The starting design is an 83-residue helical minibinder: SEDEERAIDREIRRMMAIAEALGAEDLQEDIRILEQSFEALRKLKRKVRAGEATEAERKRYEVIKMLFNEMMREVIAEVRAAQ

Its target is a lipoyl-binding domain-containing protein from Lacticaseibacillus: MADFWQRNDDKEVTLGLSADAQEKFGAIKFVDLPVVGTTLTVGETFMAVEAEKAVLDLESPVTGEVIAVNTAASEAPALLNSAQQSDNWVVTVKSA

Modelled complex:
Amino acid sequence: MADFWQRNDDKEVTLGLSADAQEKFGAIKFVDLPVVGTTLTVGETFMAVEAEKAVLDLESPVTGEVIAVNTAASEAPALLNSAQQSDNWVVTVKSA
Amino acid sequence: SEDEERAIDREIRRMMAIAEALGAEDLQEDIRILEQSFEALRKLKRKVRAGEATEAERKRYEVIKMLFNEMMREVIAEVRAAQ
């Protein structure tokens, strides 16, 4: 099961937590997100989650440069448990 | 302590063996997540003991310990209920 939904818009991919990931993790207490300018590589760890049912490092499903981060989730991790993609997204990545 | 870590490792292995014998795939997944979470806790513990952790990391370590202990208790209860 994939941990992330992906939304493509031209050469940009937005990643967010899938419903399956939200169920698997439970209430998220802390998240460590990358910064804008970080290069993600598919299969490599790019963020961390601390939650009721899991403490995990999560691997990127894509390769590219981070151009946006949901910094609100760093202050309010419960946003990542929302059903709304406008809340539960984590990064937007520009592919090559 | 290292004795506590070894005891935790043994219990996780024991629970996985039970879940595999039962063919309980959802329980196997829960135990796999527990094991991965234990590795994350162990990694941060080493950083803290080496004096390499920031104050924020030290506070997160205490929170992660509490989360892991609760996760451990819940998985143990699930394994018992499945038998």

All structures and binding outcomes here are computed, not measured. The binder lays helices 2 and 3 against the target's strands. On helix 2, Ile33 rests on target Lys24 and Ala54, Gln36 touches target Leu56, and Ser37 hydrogen bonds to the backbone of target Val55. On helix 3, Arg60 meets target Phe30 and forms a salt bridge with target Glu50. Binder Ile64 and Leu67 cover target Glu50 and Val55, while binder Met71 lies against target Lys53 and Ala54. Each trial makes replacements in the baseline, the best binder so far.

Trial 1. True or false: Asp3Glu would outperform the baseline?

Result: False, the two are predicted to tie. Neither acidic side chain makes lasting contact with the target from this helix 1 position. Asp3 stays.

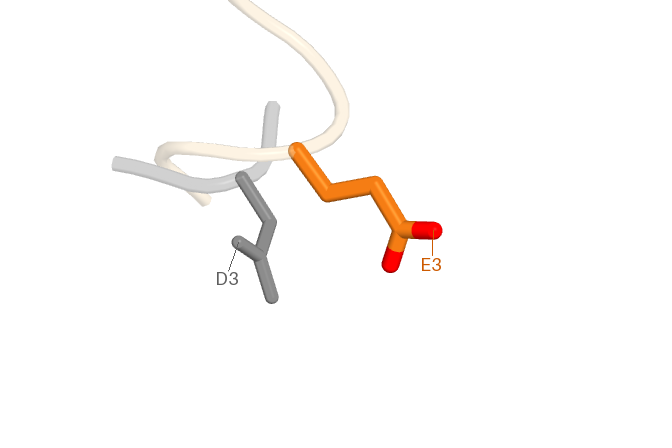
Asp3Glu is shown with the old side chain gray and the new one orange; target residues, otherwise blue, are too distant to appear. The close-ups each come from a single predicted structure, whose polar contacts are dashed; the text counts only contacts that most of the models share.

Trial 2. Would ordering Val63Trp give me a better binder?

Result: No, it is predicted to be worse. Val63, on helix 3, has no persistent target contact, and with tryptophan the binder cannot be placed reliably. The large ring may crowd the interface.

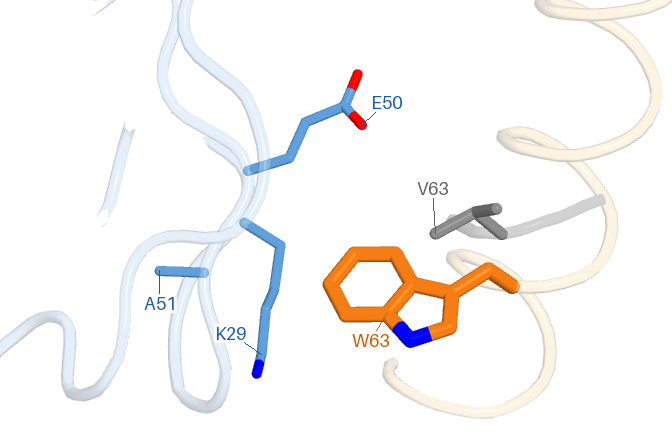
Val63Trp is shown with target Lys29, Glu50 and Ala51.

Trial 3. Relative to the baseline, is Ile33Phe a tighter or a looser binder?

Result: Much looser, by prediction. Isoleucine fits against target Lys24 and Ala54, whereas phenylalanine leaves the binding arrangement uncertain. A rigid aromatic ring may be the wrong shape for this spot.

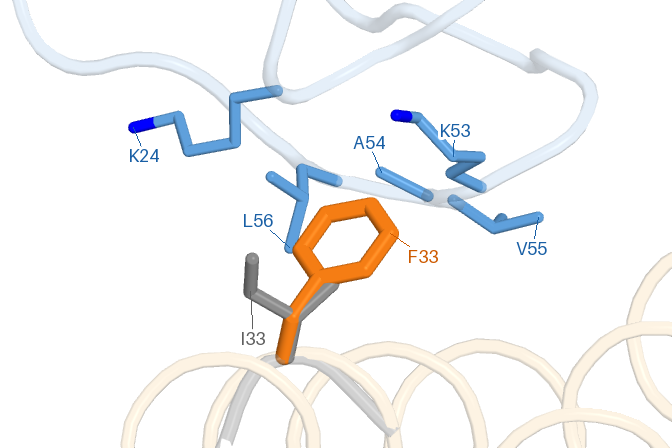
Ile33Phe is laid onto the earlier pose, beside target Lys24, Ala54 and Leu56.

Trial 4. Following Glu29Tyr, how does the binder compare with the baseline?

Result: It is predicted to bind worse. On helix 2, Glu29 only grazes target Lys24, while tyrosine packs against it. Binder Ala40 and Lys43 gain contacts too, but Ile33 loses target Lys24 and Leu67 loses target Glu50. The original packing may be worth more than the additions.

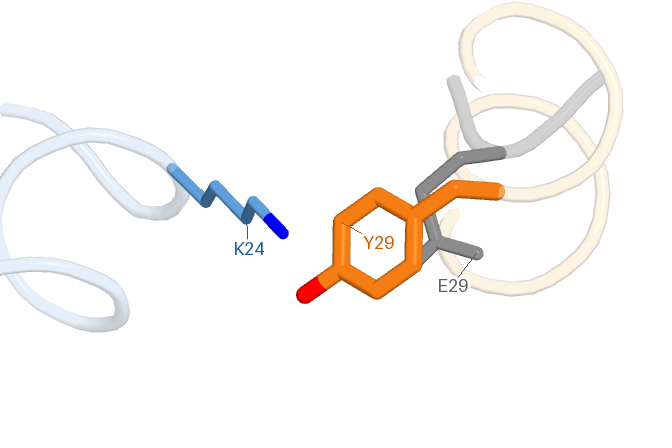
Glu29Tyr is shown with target Lys24.

Trial 5. Does Met71Tyr leave binding unchanged?

Result: No, predicted binding goes down. Flexible methionine lies along target Lys53 and Ala54, where a loop joins a strand. The tyrosine variant has no convincing placement, perhaps because its ring cannot follow that contour.

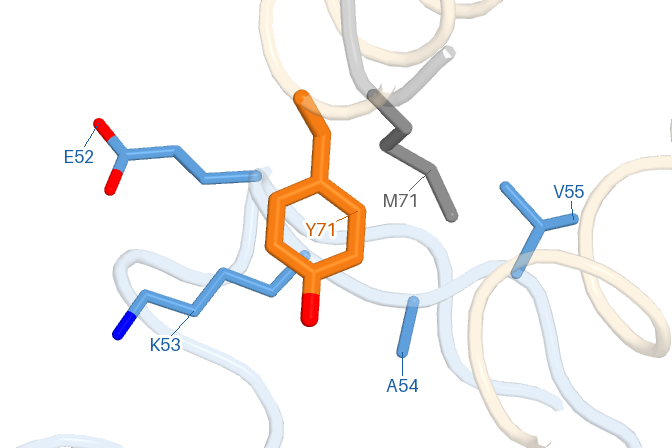
Met71Tyr is shown with target Glu52, Lys53 and Ala54.

Trial 6. Can you tell me if Ala40Asn compromises binding?

Result: It doesn't; it strengthens predicted binding. Ala40, on helix 2, scarcely reaches target Val55, but asparagine hydrogen bonds to that residue's backbone. A short amide seems well suited to the strand's exposed polar groups. Ala40Asn joins the baseline.

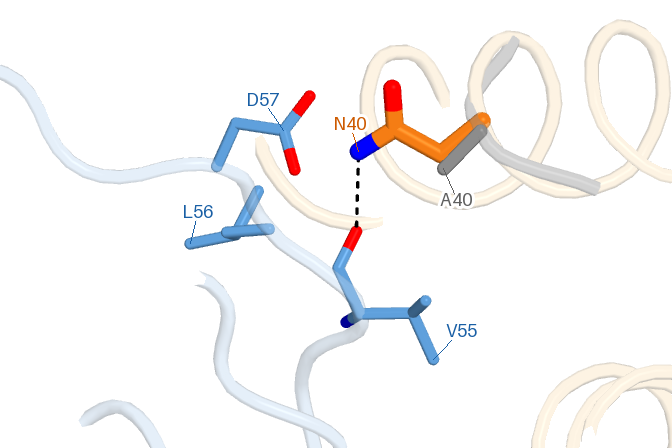
Ala40Asn is shown with target Val55, Leu56 and Asp57.

Trial 7. True or false: Ile33Phe/Asn40Phe/Leu67Phe would outperform the baseline?

Result: False, it is predicted to underperform badly. Rings replace two aliphatic packing residues and the hydrogen-bonding amide, and no dependable pose emerges. Ile33Phe is already damaging alone, so the cost of the other two is unknown.

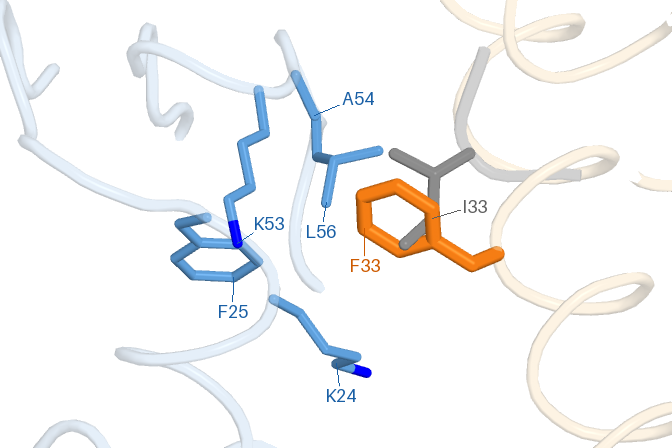
Ile33Phe is shown with target Lys24, Phe25 and Ala54.

Trial 8. Would ordering Ser37Arg/Ile64Val/Leu67Met give me a better binder?

Result: No, a far worse one is predicted, and the binder shifts. Position 37 moves its backbone hydrogen bond from target Val55 to Ala51. Binder Val64 keeps target Glu50 but loses Val55, and binder Met67 leaves leucine's partners for target Lys29. Together the replacements appear to upset the fit around target Val55.

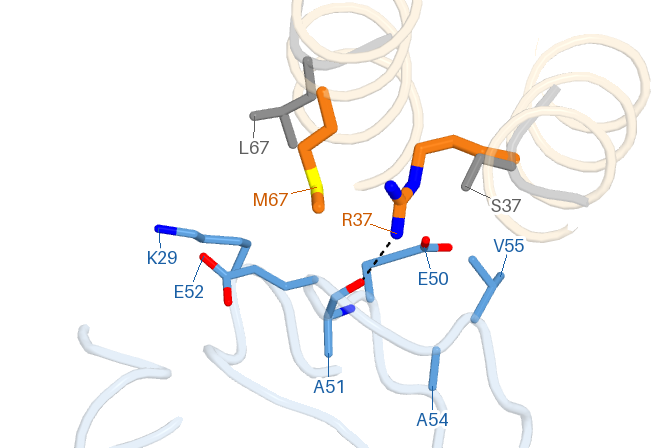
Leu67Met and Ser37Arg are shown near target Lys29, Ala51 and Val55, with the old binder laid onto the new pose.

Trial 9. Is Ile33Asp a tighter or a looser binder than the baseline?

Result: Far looser, by prediction, with no trustworthy placement. Aspartate might seem a partner for target Lys24, but isoleucine supplies nonpolar packing there and on target Ala54, which a short, charged side chain probably cannot replace.

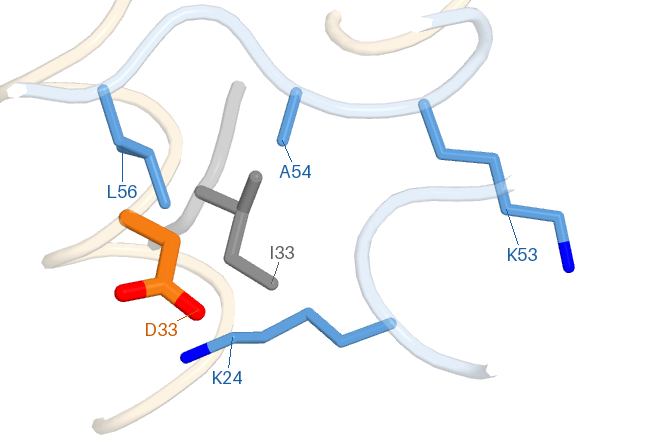
Ile33Asp is shown with target Lys24, Lys53 and Ala54.

Trial 10. Following Ile64Arg, how does the binder compare with the baseline?

Result: It is predicted to bind much worse. Arginine keeps the packing on target Glu50 and Val55 and adds a salt bridge to that glutamate. However, binder Asn40 loses its backbone hydrogen bond, and binder Gln36 and Arg60 lose packing. Accommodating the long side chain in this setting may cost more than the bridge returns.

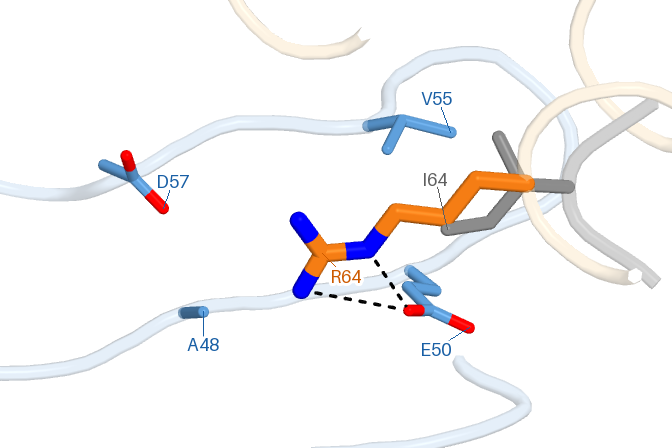
Ile64Arg is shown with target Glu50, Val55 and Asp57.

Trial 11. Does Ile33Leu/Asn40Pro/Arg60Met leave binding unchanged?

Result: No, predicted binding falls sharply, and the pose is unresolved. Proline removes the Asn40 amide and may distort helix 2, methionine cannot keep the salt bridge to target Glu50, and leucine reshapes a packing residue. Any of these could contribute.

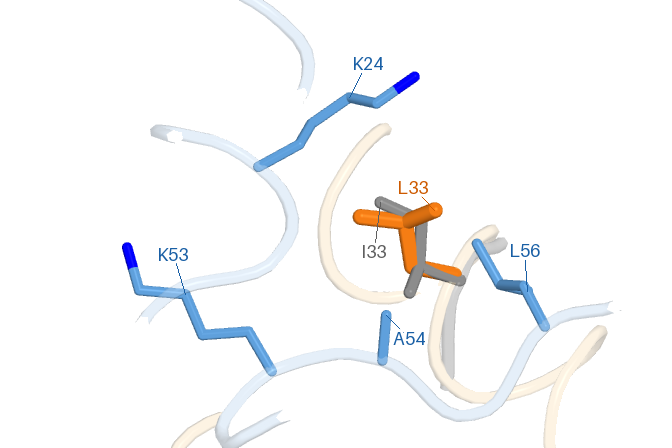
Ile33Leu is laid onto the earlier pose, beside target Lys24 and Ala54.

Trial 12. Does Arg10Ala compromise binding?

Result: No, predicted binding is intact. Neither residue engages the target from helix 1. Binder Glu29 gains packing on target Lys24 without evident benefit, and the baseline keeps Arg10.

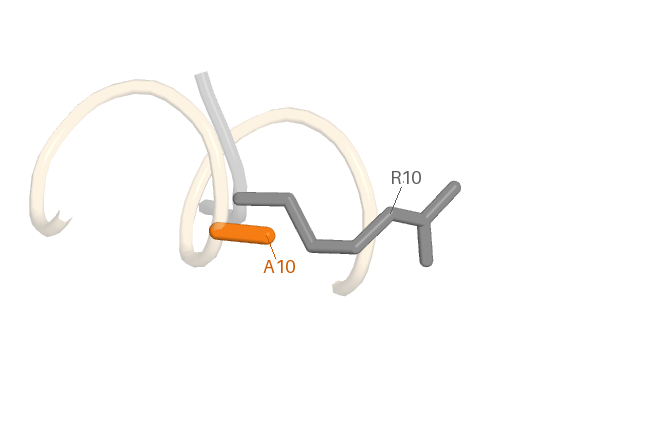
Arg10Ala is shown with no target residue near enough to draw.

Trial 13. True or false: Met71Ile would outperform the baseline?

Result: False, a tie is predicted. Both side chains cover target Glu52, Lys53 and Ala54, so either seems to suit this surface. Binder Asp30 gains a salt bridge to target Lys53, while binder Gln36 and Arg60 lose packing. The baseline is unchanged.

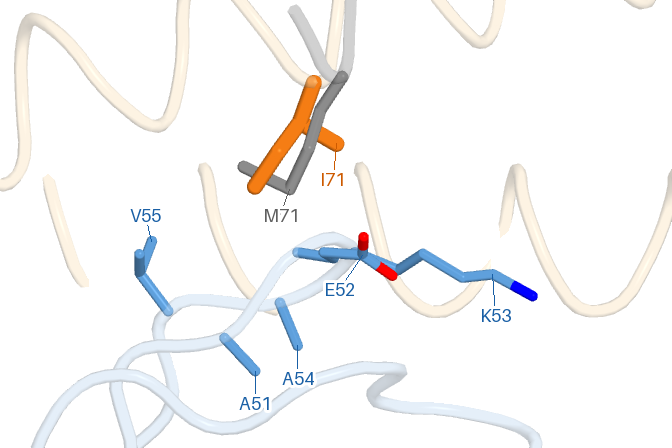
Met71Ile is shown with target Glu52, Lys53 and Ala54.

Trial 14. Would ordering Ala56Lys/Ile64Arg/Met71Ile give me a better binder?

Result: Yes, a far better one is predicted. On helix 3, Lys56 forms a salt bridge with target Asp32, where alanine has no steady contact. Binder Arg64 keeps isoleucine's packing, bridges target Glu50 and Asp57, and hydrogen bonds to the backbone of target Leu56. Binder Ile71 retains methionine's partners, and Asn40 moves its hydrogen bond to the backbone of target Asp57.

Alone, Ile64Arg is strongly unfavorable and Met71Ile neutral, so context matters. Lys56 may help seat the helix so that Arg64 reaches both acids, but it is never tried alone. All three replacements join the baseline.

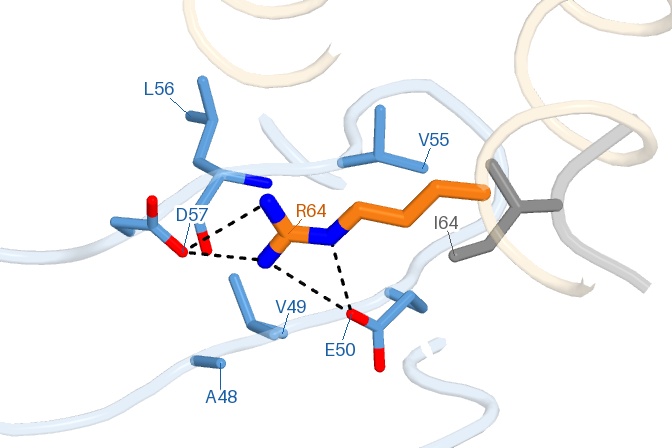
Ile64Arg is shown with target Glu50, Leu56 and Asp57.

Trial 15. Relative to the baseline, is Arg64Gln a tighter or a looser binder?

Result: Much looser, by prediction. Glutamine still touches target Glu50 and Val55 but loses the salt bridges and the backbone hydrogen bond to target Leu56. In this baseline, arginine's charge and reach appear central.

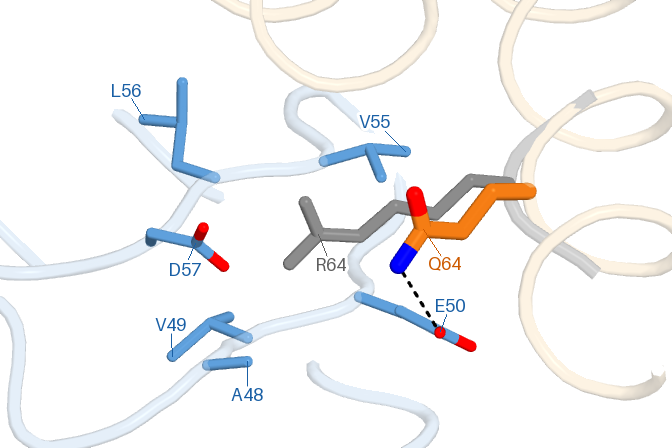
Arg64Gln is shown with target Glu50, Val55, Leu56 and Asp57.

Trial 16. Following Ile33Val/Arg60Lys/Val63Leu, how does the binder compare with the baseline?

Result: It is predicted to bind comparably. Val33 keeps target Lys24 and Ala54. Position 60 trades salt bridges with target Asp32 and Glu50 for one with Asp57, and position 63 keeps target Phe30 while adding Glu50. Preserving each side chain's character seems tolerable, but none of these replacements is kept.

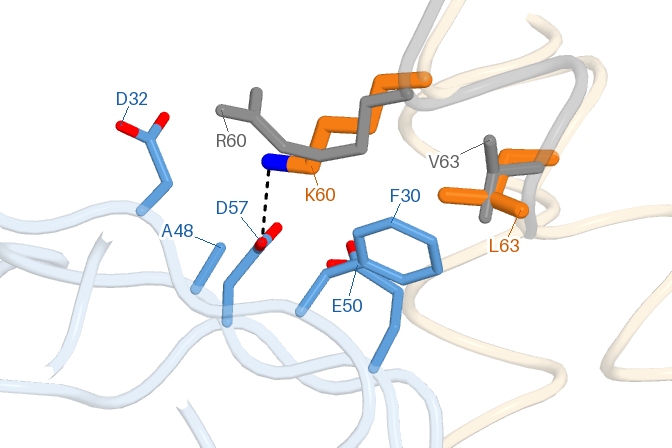
Arg60Lys and Val63Leu are shown with target Phe30, Asp32, Glu50 and Asp57.

Trial 17. Does Asn40Lys leave binding unchanged?

Result: No, predicted binding drops steeply. Asparagine packs against target Leu56 and Asp57 and bonds to the latter's backbone, whereas lysine only skims the strand. Binder Lys56 also loses its salt bridge, and Arg64 its backbone bond. Despite the nearby acid, hydrogen-bond geometry seems to matter more here than positive charge.

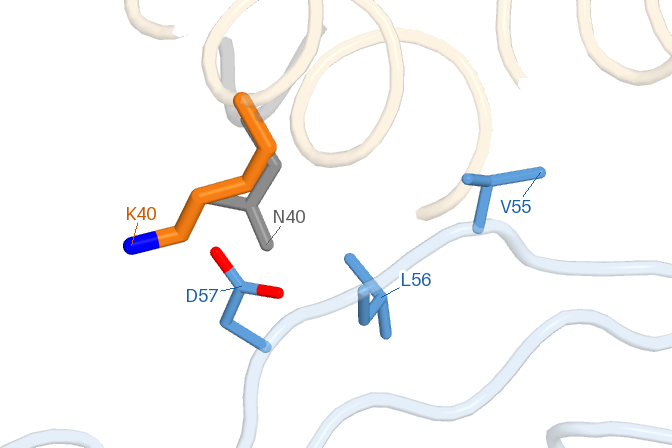
Asn40Lys is shown with target Val55, Leu56 and Asp57.

Trial 18. Can you tell me if Leu67His compromises binding?

Result: Yes, predicted binding is severely compromised. Histidine keeps target Glu50 and Val55 and adds a backbone hydrogen bond to target Ala51, while binder Arg60 and Arg64 lose some packing. These contacts hardly explain so large a drop; burying a polar ring may be costly.

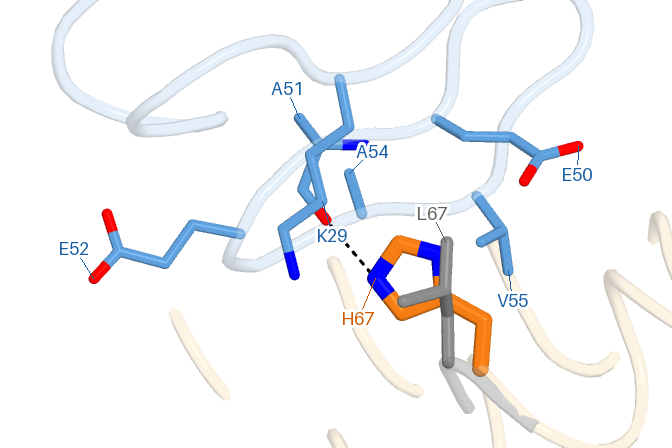
Leu67His is shown with target Glu50, Ala51 and Val55.

Trial 19. True or false: Gln36Leu/Ser37Gly/Glu70Ser would outperform the baseline?

Result: False, it is predicted to underperform. Leu36 gains packing on target Leu56, but Gly37 loses the hydrogen bond to target Val55, and Ser70, on helix 3, gives up a glancing contact with target Lys29. Binder Arg64 also loses its bridge to target Glu50. Removing the Ser37 hydroxyl is a plausible cause, though it is not isolated.

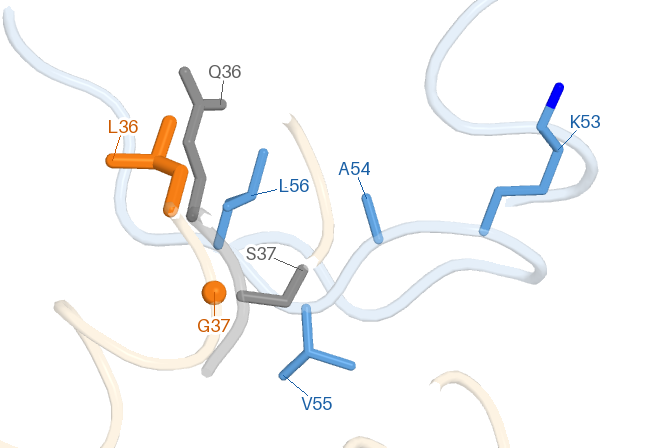
Ser37Gly and Gln36Leu are shown with target Ala54, Val55 and Leu56.

The best design overall comes from trial 14 and carries Ala40Asn/Ala56Lys/Ile64Arg/Met71Ile. It is predicted to bind far better than the start, with a confidently modelled interface.

Its sequence is: SEDEERAIDREIRRMMAIAEALGAEDLQEDIRILEQSFENLRKLKRKVRAGEATEKERKRYEVRKMLFNEIMREVIAEVRAAQ

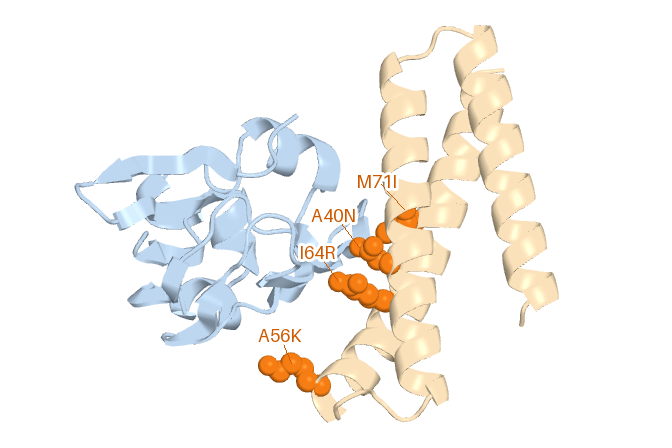
The final complex is shown with the target pale blue, the binder pale orange and side chains that differ from the start as orange spheres.

The predictions favor a binder that grips the target strand from Ala54 to Asp57 with two helices. On helix 2, they favor a branched aliphatic residue at 33, against target Lys24 and Ala54, and short polar residues, Ser37 and Asn40, that hydrogen bond to the strand's backbone. Binder Glu29 and Asp30 meet target Lys24 and Lys53 alongside.

On helix 3, they favor positive side chains at 56, 60 and 64, facing target Asp32, Glu50 and Asp57, although Arg64 pays off only in the company of Lys56 and Ile71 in these trials. Moderately sized nonpolar residues complete the surface: valine or perhaps leucine at 63 on target Phe30, leucine at 67 on target Glu50 and Val55, and isoleucine or methionine at 71 against the target's loop.

The predictions disfavor the aromatic replacements tried at binder positions 29, 33, 63 and 71, along with aspartate at 33, lysine at 40, glutamine at 64 and histidine at 67. An added contact tends to be favored only when the surrounding packing and backbone hydrogen bonding hold together.